Engineer: The target is a WGR domain-containing protein from bacteria.

Target sequence: MIPVFSAHLEACDPAQNRWRSYRVEAGRDLFGTWVVAITFGRIGATRGRTVTYIAGDELGAQRLARACLQRRASAPRRIGVPYVTRELIDPEGWL

Starting binder sequence: GKEEVAKVLVKQVKKVEKDASGKTIKKAAKALKKVGGDNKKVAAYADKLKKSPGSAKAAANLLYNAIFLEYGVDEDDIQDIFDKLDQ

Predicted complex (target, then binder):
Amino acid sequence: MIPVFSAHLEACDPAQNRWRSYRVEAGRDLFGTWVVAITFGRIGATRGRTVTYIAGDELGAQRLARACLQRRASAPRRIGVPYVTRELIDPEGWL
Amino acid sequence: GKEEVAKVLVKQVKKVEKDASGKTIKKAAKALKKVGGDNKKVAAYADKLKKSPGSAKAAANLLYNAIFLEYGVDEDDIQDIFDKLDQ
């Protein structure tokens, strides 16, 4: 997949031993299908996990990517540390 | 509630990631169907899973899709479960 939207977030608090990475990538796969891929895990682990969601079309991918990122805004309440954006590639203005 | 569903399904993901045999896949599909009850979308995920998705990653992906899209279980909730299960 060559993503048209990409966001990489981290939630790090050494005092809580919290070291999380969260990446949202959206675009068309090799078959032309709109997908949203979420890569998440502990920073420093050998490999995180990637989940790919079928989005149907560009608008579906946009909505799903936004929803995934909007859920990260509650991280201080849910996991005790905010996510901080490290990289955002958003040429189409999805956010 | 959704936490119990998530725990059941994440344990199946871990098993599928380790061994994507037909038996493991069938067990994962049964677990998914059981927690889904009458939910047609969950049943569709279970049916796709039973049809041999071709890899451990593809099978895990179907389970993740059910967890996130149908139960709203967040990736941070899933990571909390993995942290407890791994060590």

The structures here are computed, and so is every effect on binding, judged from how a structure prediction model scored the interface; nothing is measured. The starting binder is the first incumbent. What does the first candidate, E17D + N65V, do? Position 17 is on helix 1 and position 65 on helix 4.

Analyst: It is a poorer predicted binder, so the incumbent stays. The binder's Glu17 forms a salt bridge with the target's Arg49, and the shorter Asp17 has no steady contact. Asn65 hydrogen-bonds to the backbone of the target's Thr52 and packs on Tyr53; Val65 keeps only the packing, probably because its side chain cannot hydrogen-bond. The pair doesn't show which loss matters more.

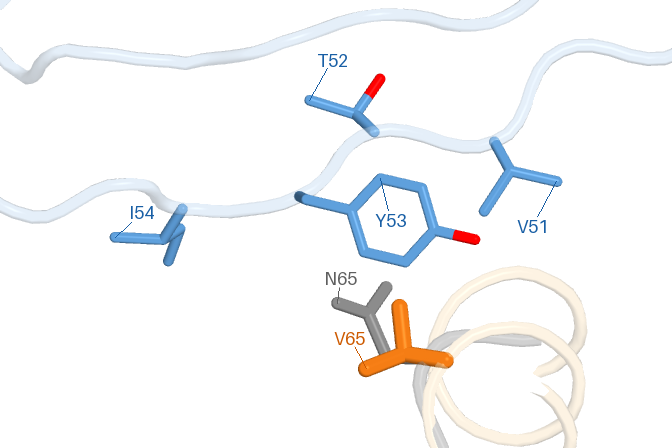
N65V in close-up, with the old side chain gray, the new one orange and the target's Val51, Thr52, Tyr53 and Ile54 blue. Each close-up shows one of several predicted models, with close polar atoms joined by dashes; only those that persist from model to model count as bonds in the text.

Engineer: Next is I78N + F82L, both on helix 5 of the binder.

Analyst: This candidate falls far behind in the prediction, and the incumbent holds. Ile78 packs on the target's Phe40, and Phe82 on Arg49. With both edits the model no longer settles on an interface, so the new contacts can't be read. A polar Asn facing Phe40 is a plausible cause, but the edits aren't separated.

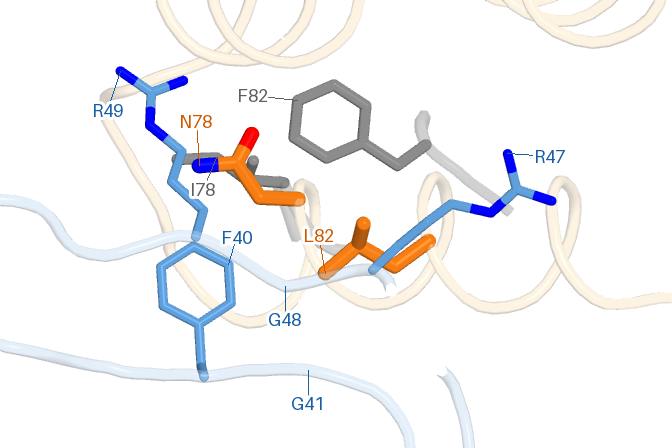
I78N and F82L near the target's Phe40, Gly41, Arg47, Gly48 and Arg49.

Engineer: What about E75S + F82V, again on helix 5?

Analyst: Predicted binding is about level, so the incumbent is kept. Glu75 hydrogen-bonds to the target's Tyr22 and Tyr53, pairs with Arg72 and packs on Tyr22, Ile38 and Phe40. Ser75 retains only the packing on Tyr22 and Phe40, while Val82 still packs on Arg49. The contacts don't explain why losing so much polar contact costs so little.

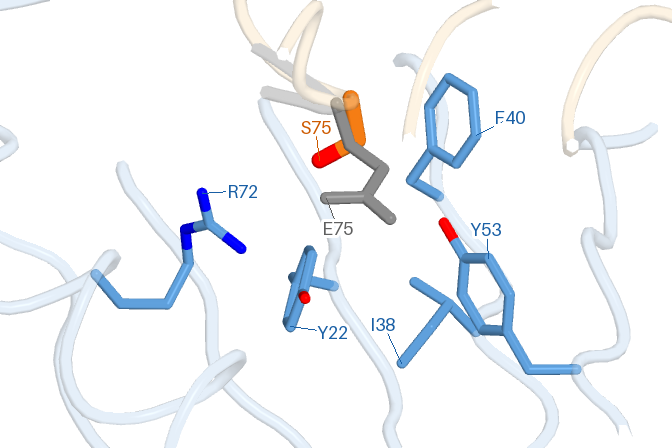
E75S beside the target's Tyr22, Ile38, Phe40, Tyr53 and Arg72.

Engineer: D77W + F82D stays on helix 5. What happens?

Analyst: It is expected to be a much weaker binder, and the incumbent remains. Asp77 makes only slight contact with the target's Arg78, and Trp77 finds nothing steady. Asp82 swaps packing on Arg49 for a salt bridge to it, yet Glu75 loses its hydrogen bond to Tyr53 and the binder's Lys14 ends up near Arg49. Two like charges there probably offset some of the new attraction.

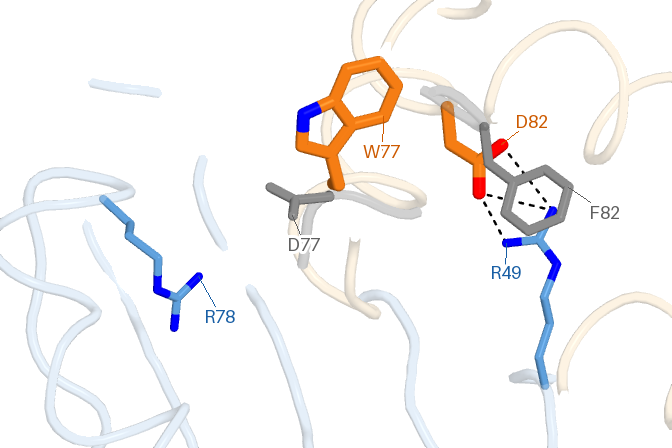
D77W and F82D near the target's Arg49 and Arg78.

Engineer: Y64D + D80E pairs a helix 4 edit with one on helix 5.

Analyst: The modelled interaction gets far weaker; the incumbent stands. Tyr64 packs on the target's Phe40 and Val51 and hydrogen-bonds to Arg49. Asp64 gains a salt bridge with Arg49 but gives up the packing, as expected for a small charged group replacing an aromatic ring. Asn61 and Asn65 also lose their hydrogen bonds to Thr52's backbone. Glu80 keeps Asp80's salt bridges with Arg18 and Arg20.

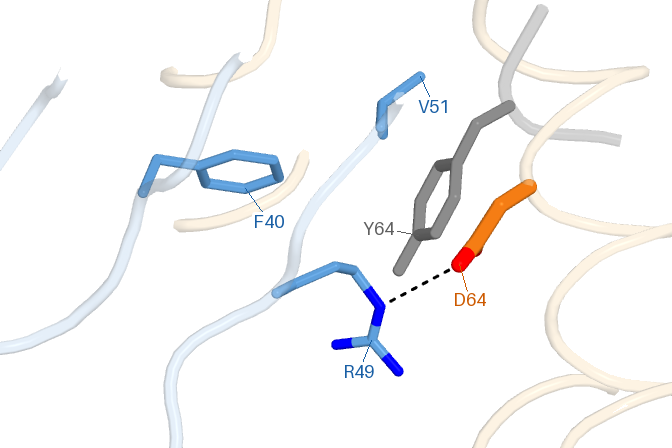
Y64D against the target's Phe40, Arg49 and Val51.

Engineer: And E17K + F68L, on helices 1 and 4?

Analyst: It comes out behind in the prediction, leaving the incumbent in place. Lys17 loses the salt bridge with Arg49, which fits its positive charge. Phe68 packs on the target's Tyr53 and Arg71; Leu68 packs on Val51 and Tyr53 instead. Tyr64 loses its hydrogen bond to Arg49, though Gln79 gains one there. The two edits can't be weighed separately.

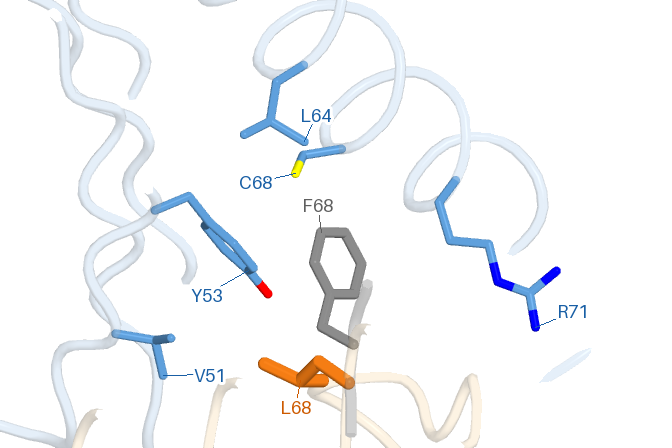
F68L among the target's Val51, Tyr53, Leu64, Cys68 and Arg71.

Engineer: D74S + F82M takes in the loop before helix 5, where residue 74 sits.

Analyst: This pair is predicted to weaken binding greatly, so it isn't carried forward. Asp74 forms salt bridges with the target's Arg72 and Arg78. Ser74 turns to Arg71, with a hydrogen bond and packing, but being uncharged it can't replace those salt bridges. Met82 still packs on Arg49, so the lost charge at 74 is the likelier problem.

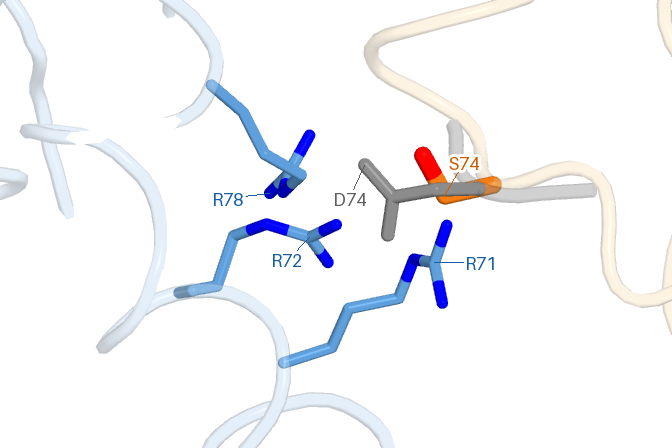
D74S near the target's Arg71, Arg72 and Arg78.

Engineer: Now E17Y + Q79M, on helices 1 and 5.

Analyst: A poorer predicted binder, and the incumbent stays. Tyr17 has no steady contact in place of the salt bridge to Arg49. Met79 packs more widely than Gln79, adding the target's Phe40 and Arg42 to Arg20 and Gly41. Meanwhile Glu75 loses its hydrogen bonds to Tyr22 and Tyr53. The extra greasy contact apparently doesn't make up for the polar losses.

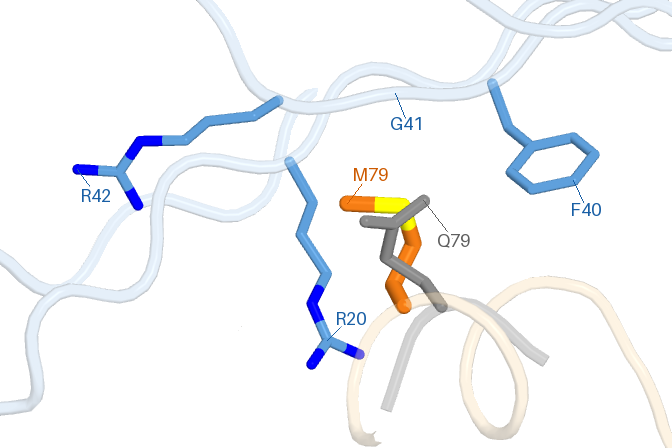
Q79M over the target's Arg20, Phe40, Gly41 and Arg42.

Engineer: F68L returns, this time with E75K.

Analyst: The candidate lands far behind in the prediction, and the incumbent is unchanged. No dependable interface emerges, so there are no new contacts to compare. Lys75 would put a positive charge where Glu75 pairs with the target's Arg72, and repulsion is a reasonable suspicion. F68L may contribute too.

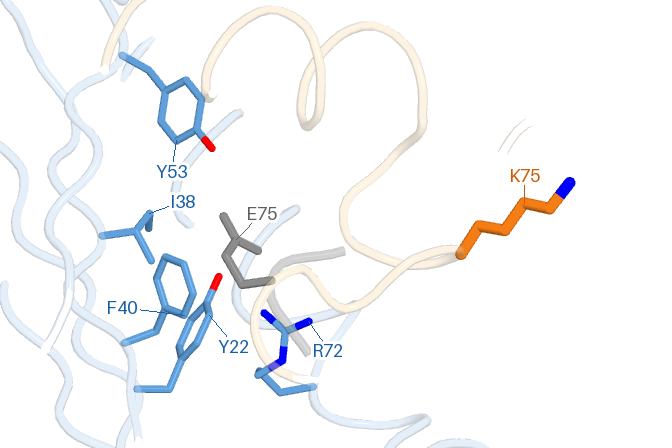
E75K, laid onto the earlier design's pose, near the target's Tyr22, Ile38, Phe40, Tyr53 and Arg72.

Engineer: E17K also returns, joined by D76A at the start of helix 5.

Analyst: Predicted binding drops sharply; the incumbent survives. Asp76 is busy: salt bridges with the target's Arg20, Arg72 and Arg78, a hydrogen bond to Tyr83, packing on Ile79 and Tyr83, and a hydrogen bond from its own backbone to Arg20. Ala76 has no charge to offer those arginines. The model is unsure of the new interface, however, and E17K clouds the comparison.

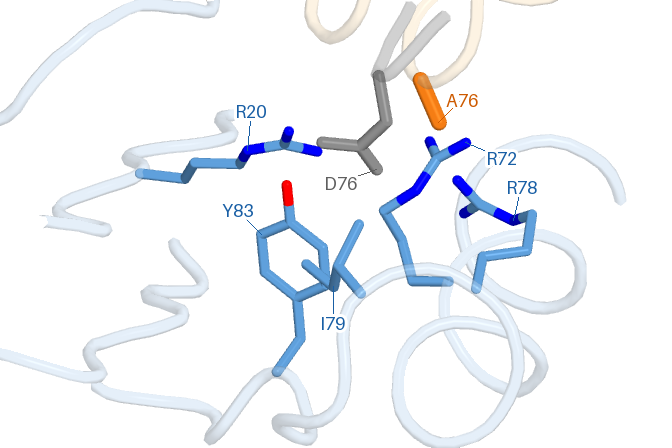
D76A facing the target's Arg20, Arg72, Arg78, Ile79 and Tyr83.

Engineer: What does N65D + D83Q do, on helices 4 and 5?

Analyst: It is expected to bind much more weakly, so the incumbent stays. Asp65 loses the hydrogen bond to Thr52's backbone and has only faint contact with the target's Val51 and Tyr53. Gln83 loses Asp83's salt bridge with Arg20, as a neutral side chain must. Glu75's hydrogen bonds to Tyr22 and Tyr53 go as well, and the shares of blame are unknown.

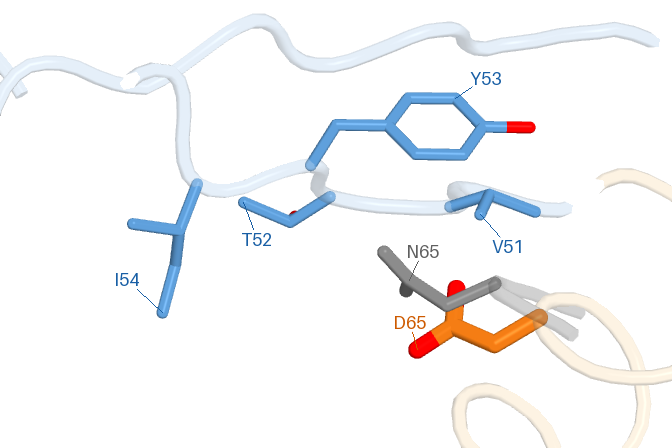
N65D by the target's Val51, Thr52, Tyr53 and Ile54.

Engineer: E17W + D76W puts tryptophan at both positions.

Analyst: Far weaker in the prediction, and not adopted. The modelled interface is too uncertain to say what either Trp touches. Each edit removes a negative charge that faces target arginines, which may be the common fault.

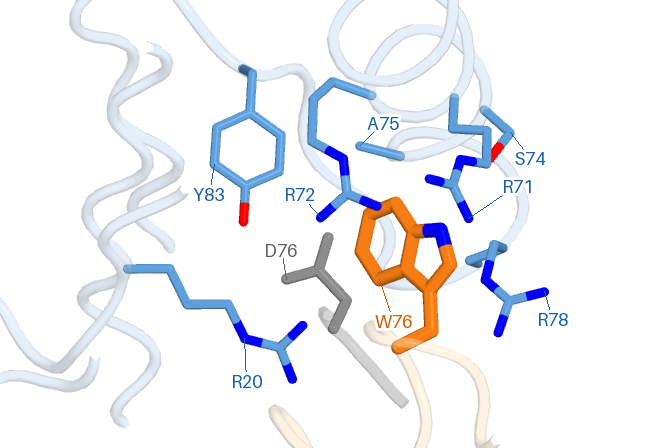
D76W near the target's Arg20, Arg71, Arg72, Ser74, Ala75, Arg78 and Tyr83.

Engineer: E75Y + D76M changes two neighbors on helix 5.

Analyst: The modelled interaction is much weaker, and the incumbent holds. Tyr75 packs on the target's Tyr22, Ile38, Phe40 and Val51 and keeps a hydrogen bond to Tyr53. Met76 packs on Arg72, Ala75, Arg78, Ile79 and Tyr83, but the salt bridges of Asp76 are gone. Ample packing seems a poor substitute for charge beside these arginines.

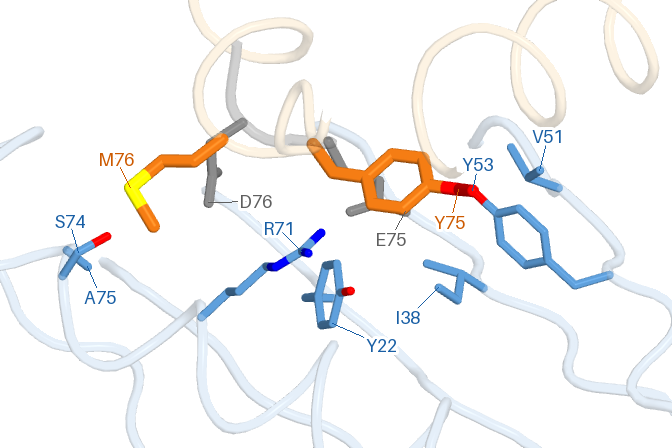
E75Y and D76M among the target's Tyr22, Ile38, Val51, Tyr53, Arg71, Ser74 and Ala75.

Engineer: N61Y + E75D, on helices 4 and 5?

Analyst: It trails by a wide margin in the prediction; the incumbent is retained. Asn61 hydrogen-bonds to Thr52's backbone and packs on that residue. The new interface isn't resolved with confidence, so its contacts can't explain the drop. Asp75 keeps the charge of Glu75 but is shorter, and Tyr61 is much bulkier than Asn; either could be at fault.

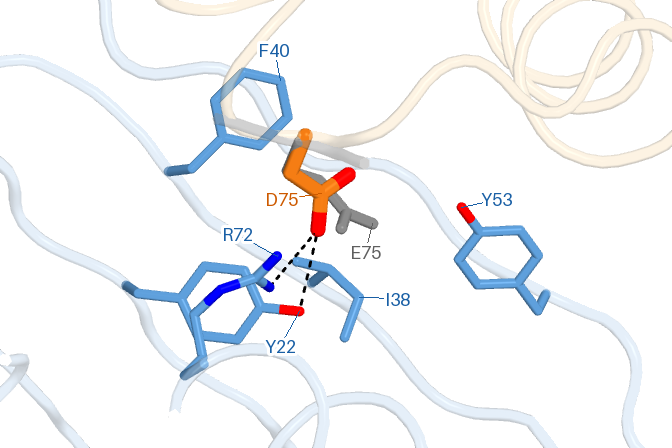
E75D near the target's Tyr22, Ile38, Phe40, Tyr53 and Arg72.

Engineer: L69Y + D74A combines helix 4 with the loop.

Analyst: This one is predicted to weaken binding, and the incumbent stays. Tyr69 packs on the target's Tyr53, just as Leu69 does. Ala74 packs on Arg71 but, without a charge, loses the salt bridges to Arg72 and Arg78. Tyr64 also loses its hydrogen bond to Arg49. Position 74 looks the more likely cause, though the pair doesn't prove it.

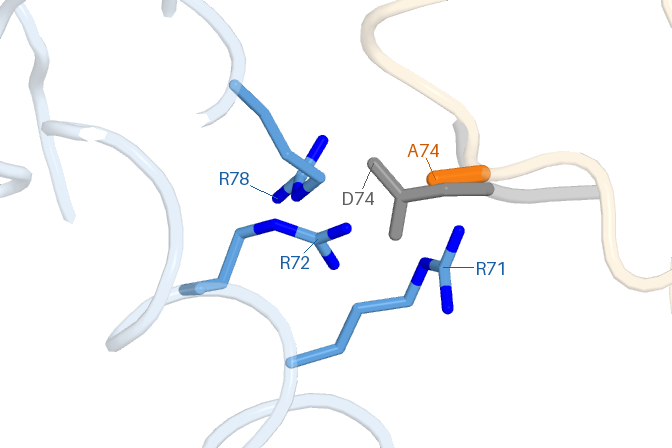
D74A near the target's Arg71, Arg72 and Arg78.

Engineer: I25V + N65Q, on helices 2 and 4?

Analyst: It is a better predicted binder and becomes the incumbent, so both edits carry forward. Residue 25 has no steady target contact before or after. Gln65 keeps Asn65's hydrogen bond to Thr52's backbone and its packing on Tyr53, consistent with the same amide group on a longer side chain. Yet Phe68 shifts from Tyr53 to Phe40, and Glu75 loses its hydrogen bonds to Tyr22 and Tyr53. The contacts don't account for the gain.

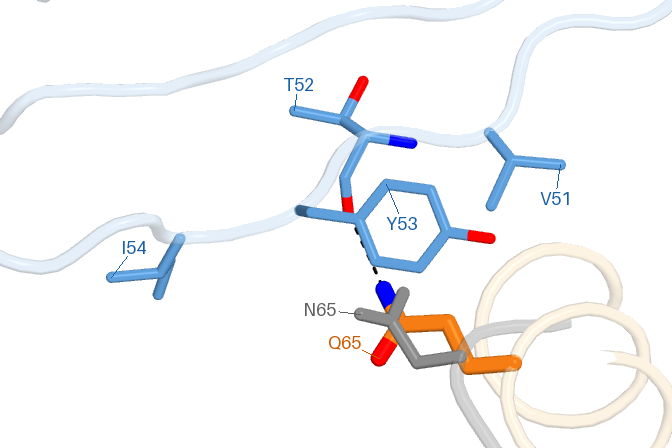
N65Q by the target's Val51, Thr52, Tyr53 and Ile54.

Engineer: On that new incumbent, try Y45K + F68A, on helices 3 and 4.

Analyst: It comes out ahead in the prediction and replaces the incumbent. Residue 45 touches nothing steadily in either version. Ala68 packs on the target's Tyr53, where Phe68 had been on Phe40. Tyr64 adds packing on Thr50 but loses its hydrogen bond to Arg49, while Glu75 regains one to Tyr22 and packs on Val51. A smaller residue 68 may let its neighbors settle better, but Y45K isn't ruled out as a contributor.

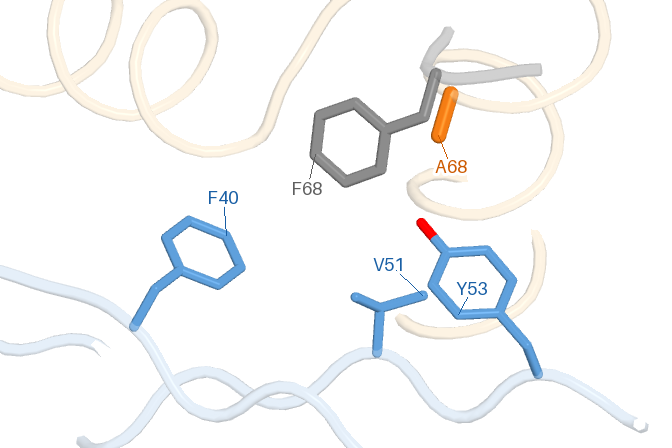
F68A near the target's Phe40, Val51 and Tyr53.

Engineer: Which design finishes best, and what does this target want from a binder?

Analyst: The last candidate is the overall best, predicted to bind far more strongly than the start. It carries I25V, Y45K, N65Q and F68A.

Final binder sequence: GKEEVAKVLVKQVKKVEKDASGKTVKKAAKALKKVGGDNKKVAAKADKLKKSPGSAKAAANLLYQAIALEYGVDEDDIQDIFDKLDQ

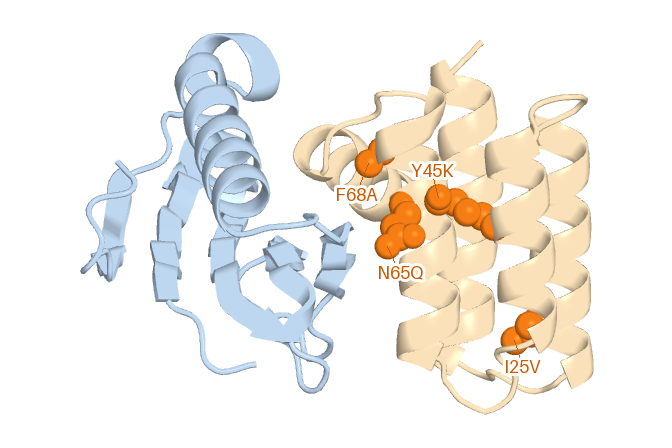
The whole final complex, with the target pale blue, the binder pale orange and the side chains that differ from the start shown as orange spheres.

The target's face is rich in arginine, and the predictions favor acids opposite it. Asp74, Asp76, Asp80 and Asp83 cover Arg18, Arg20, Arg72 and Arg78, while Glu17 reaches Arg49. Every candidate that removes the charge at 17, 74, 76 or 83 falls behind, though always alongside a second edit. Even Asp at 17 loses the contact.

Beside the arginines, Tyr64 and Ile78 pack on Phe40, and Leu69 on Tyr53. These positions favor side chains that can pack; Asp64 and Asn78 both appear in much weaker pairs. Phe82 packs on Arg49, and Val there looks tolerable.

At 61 and 65, the predictions favor an amide that reaches Thr52's backbone: Asn at 61 and Gln at 65. Val or Asp at 65 loses that hydrogen bond. Position 68 appears to suit a small Ala in the final setting; Leu, tried only in the starting one, sits in losing pairs. Glu75 remains in the best design, but Ser nearly matches it when paired with F82V, so its polar contacts may not be essential.

What to avoid, as far as paired edits can show, is positive charge facing the arginines, and greasy bulk where an acid is needed, above all at 76.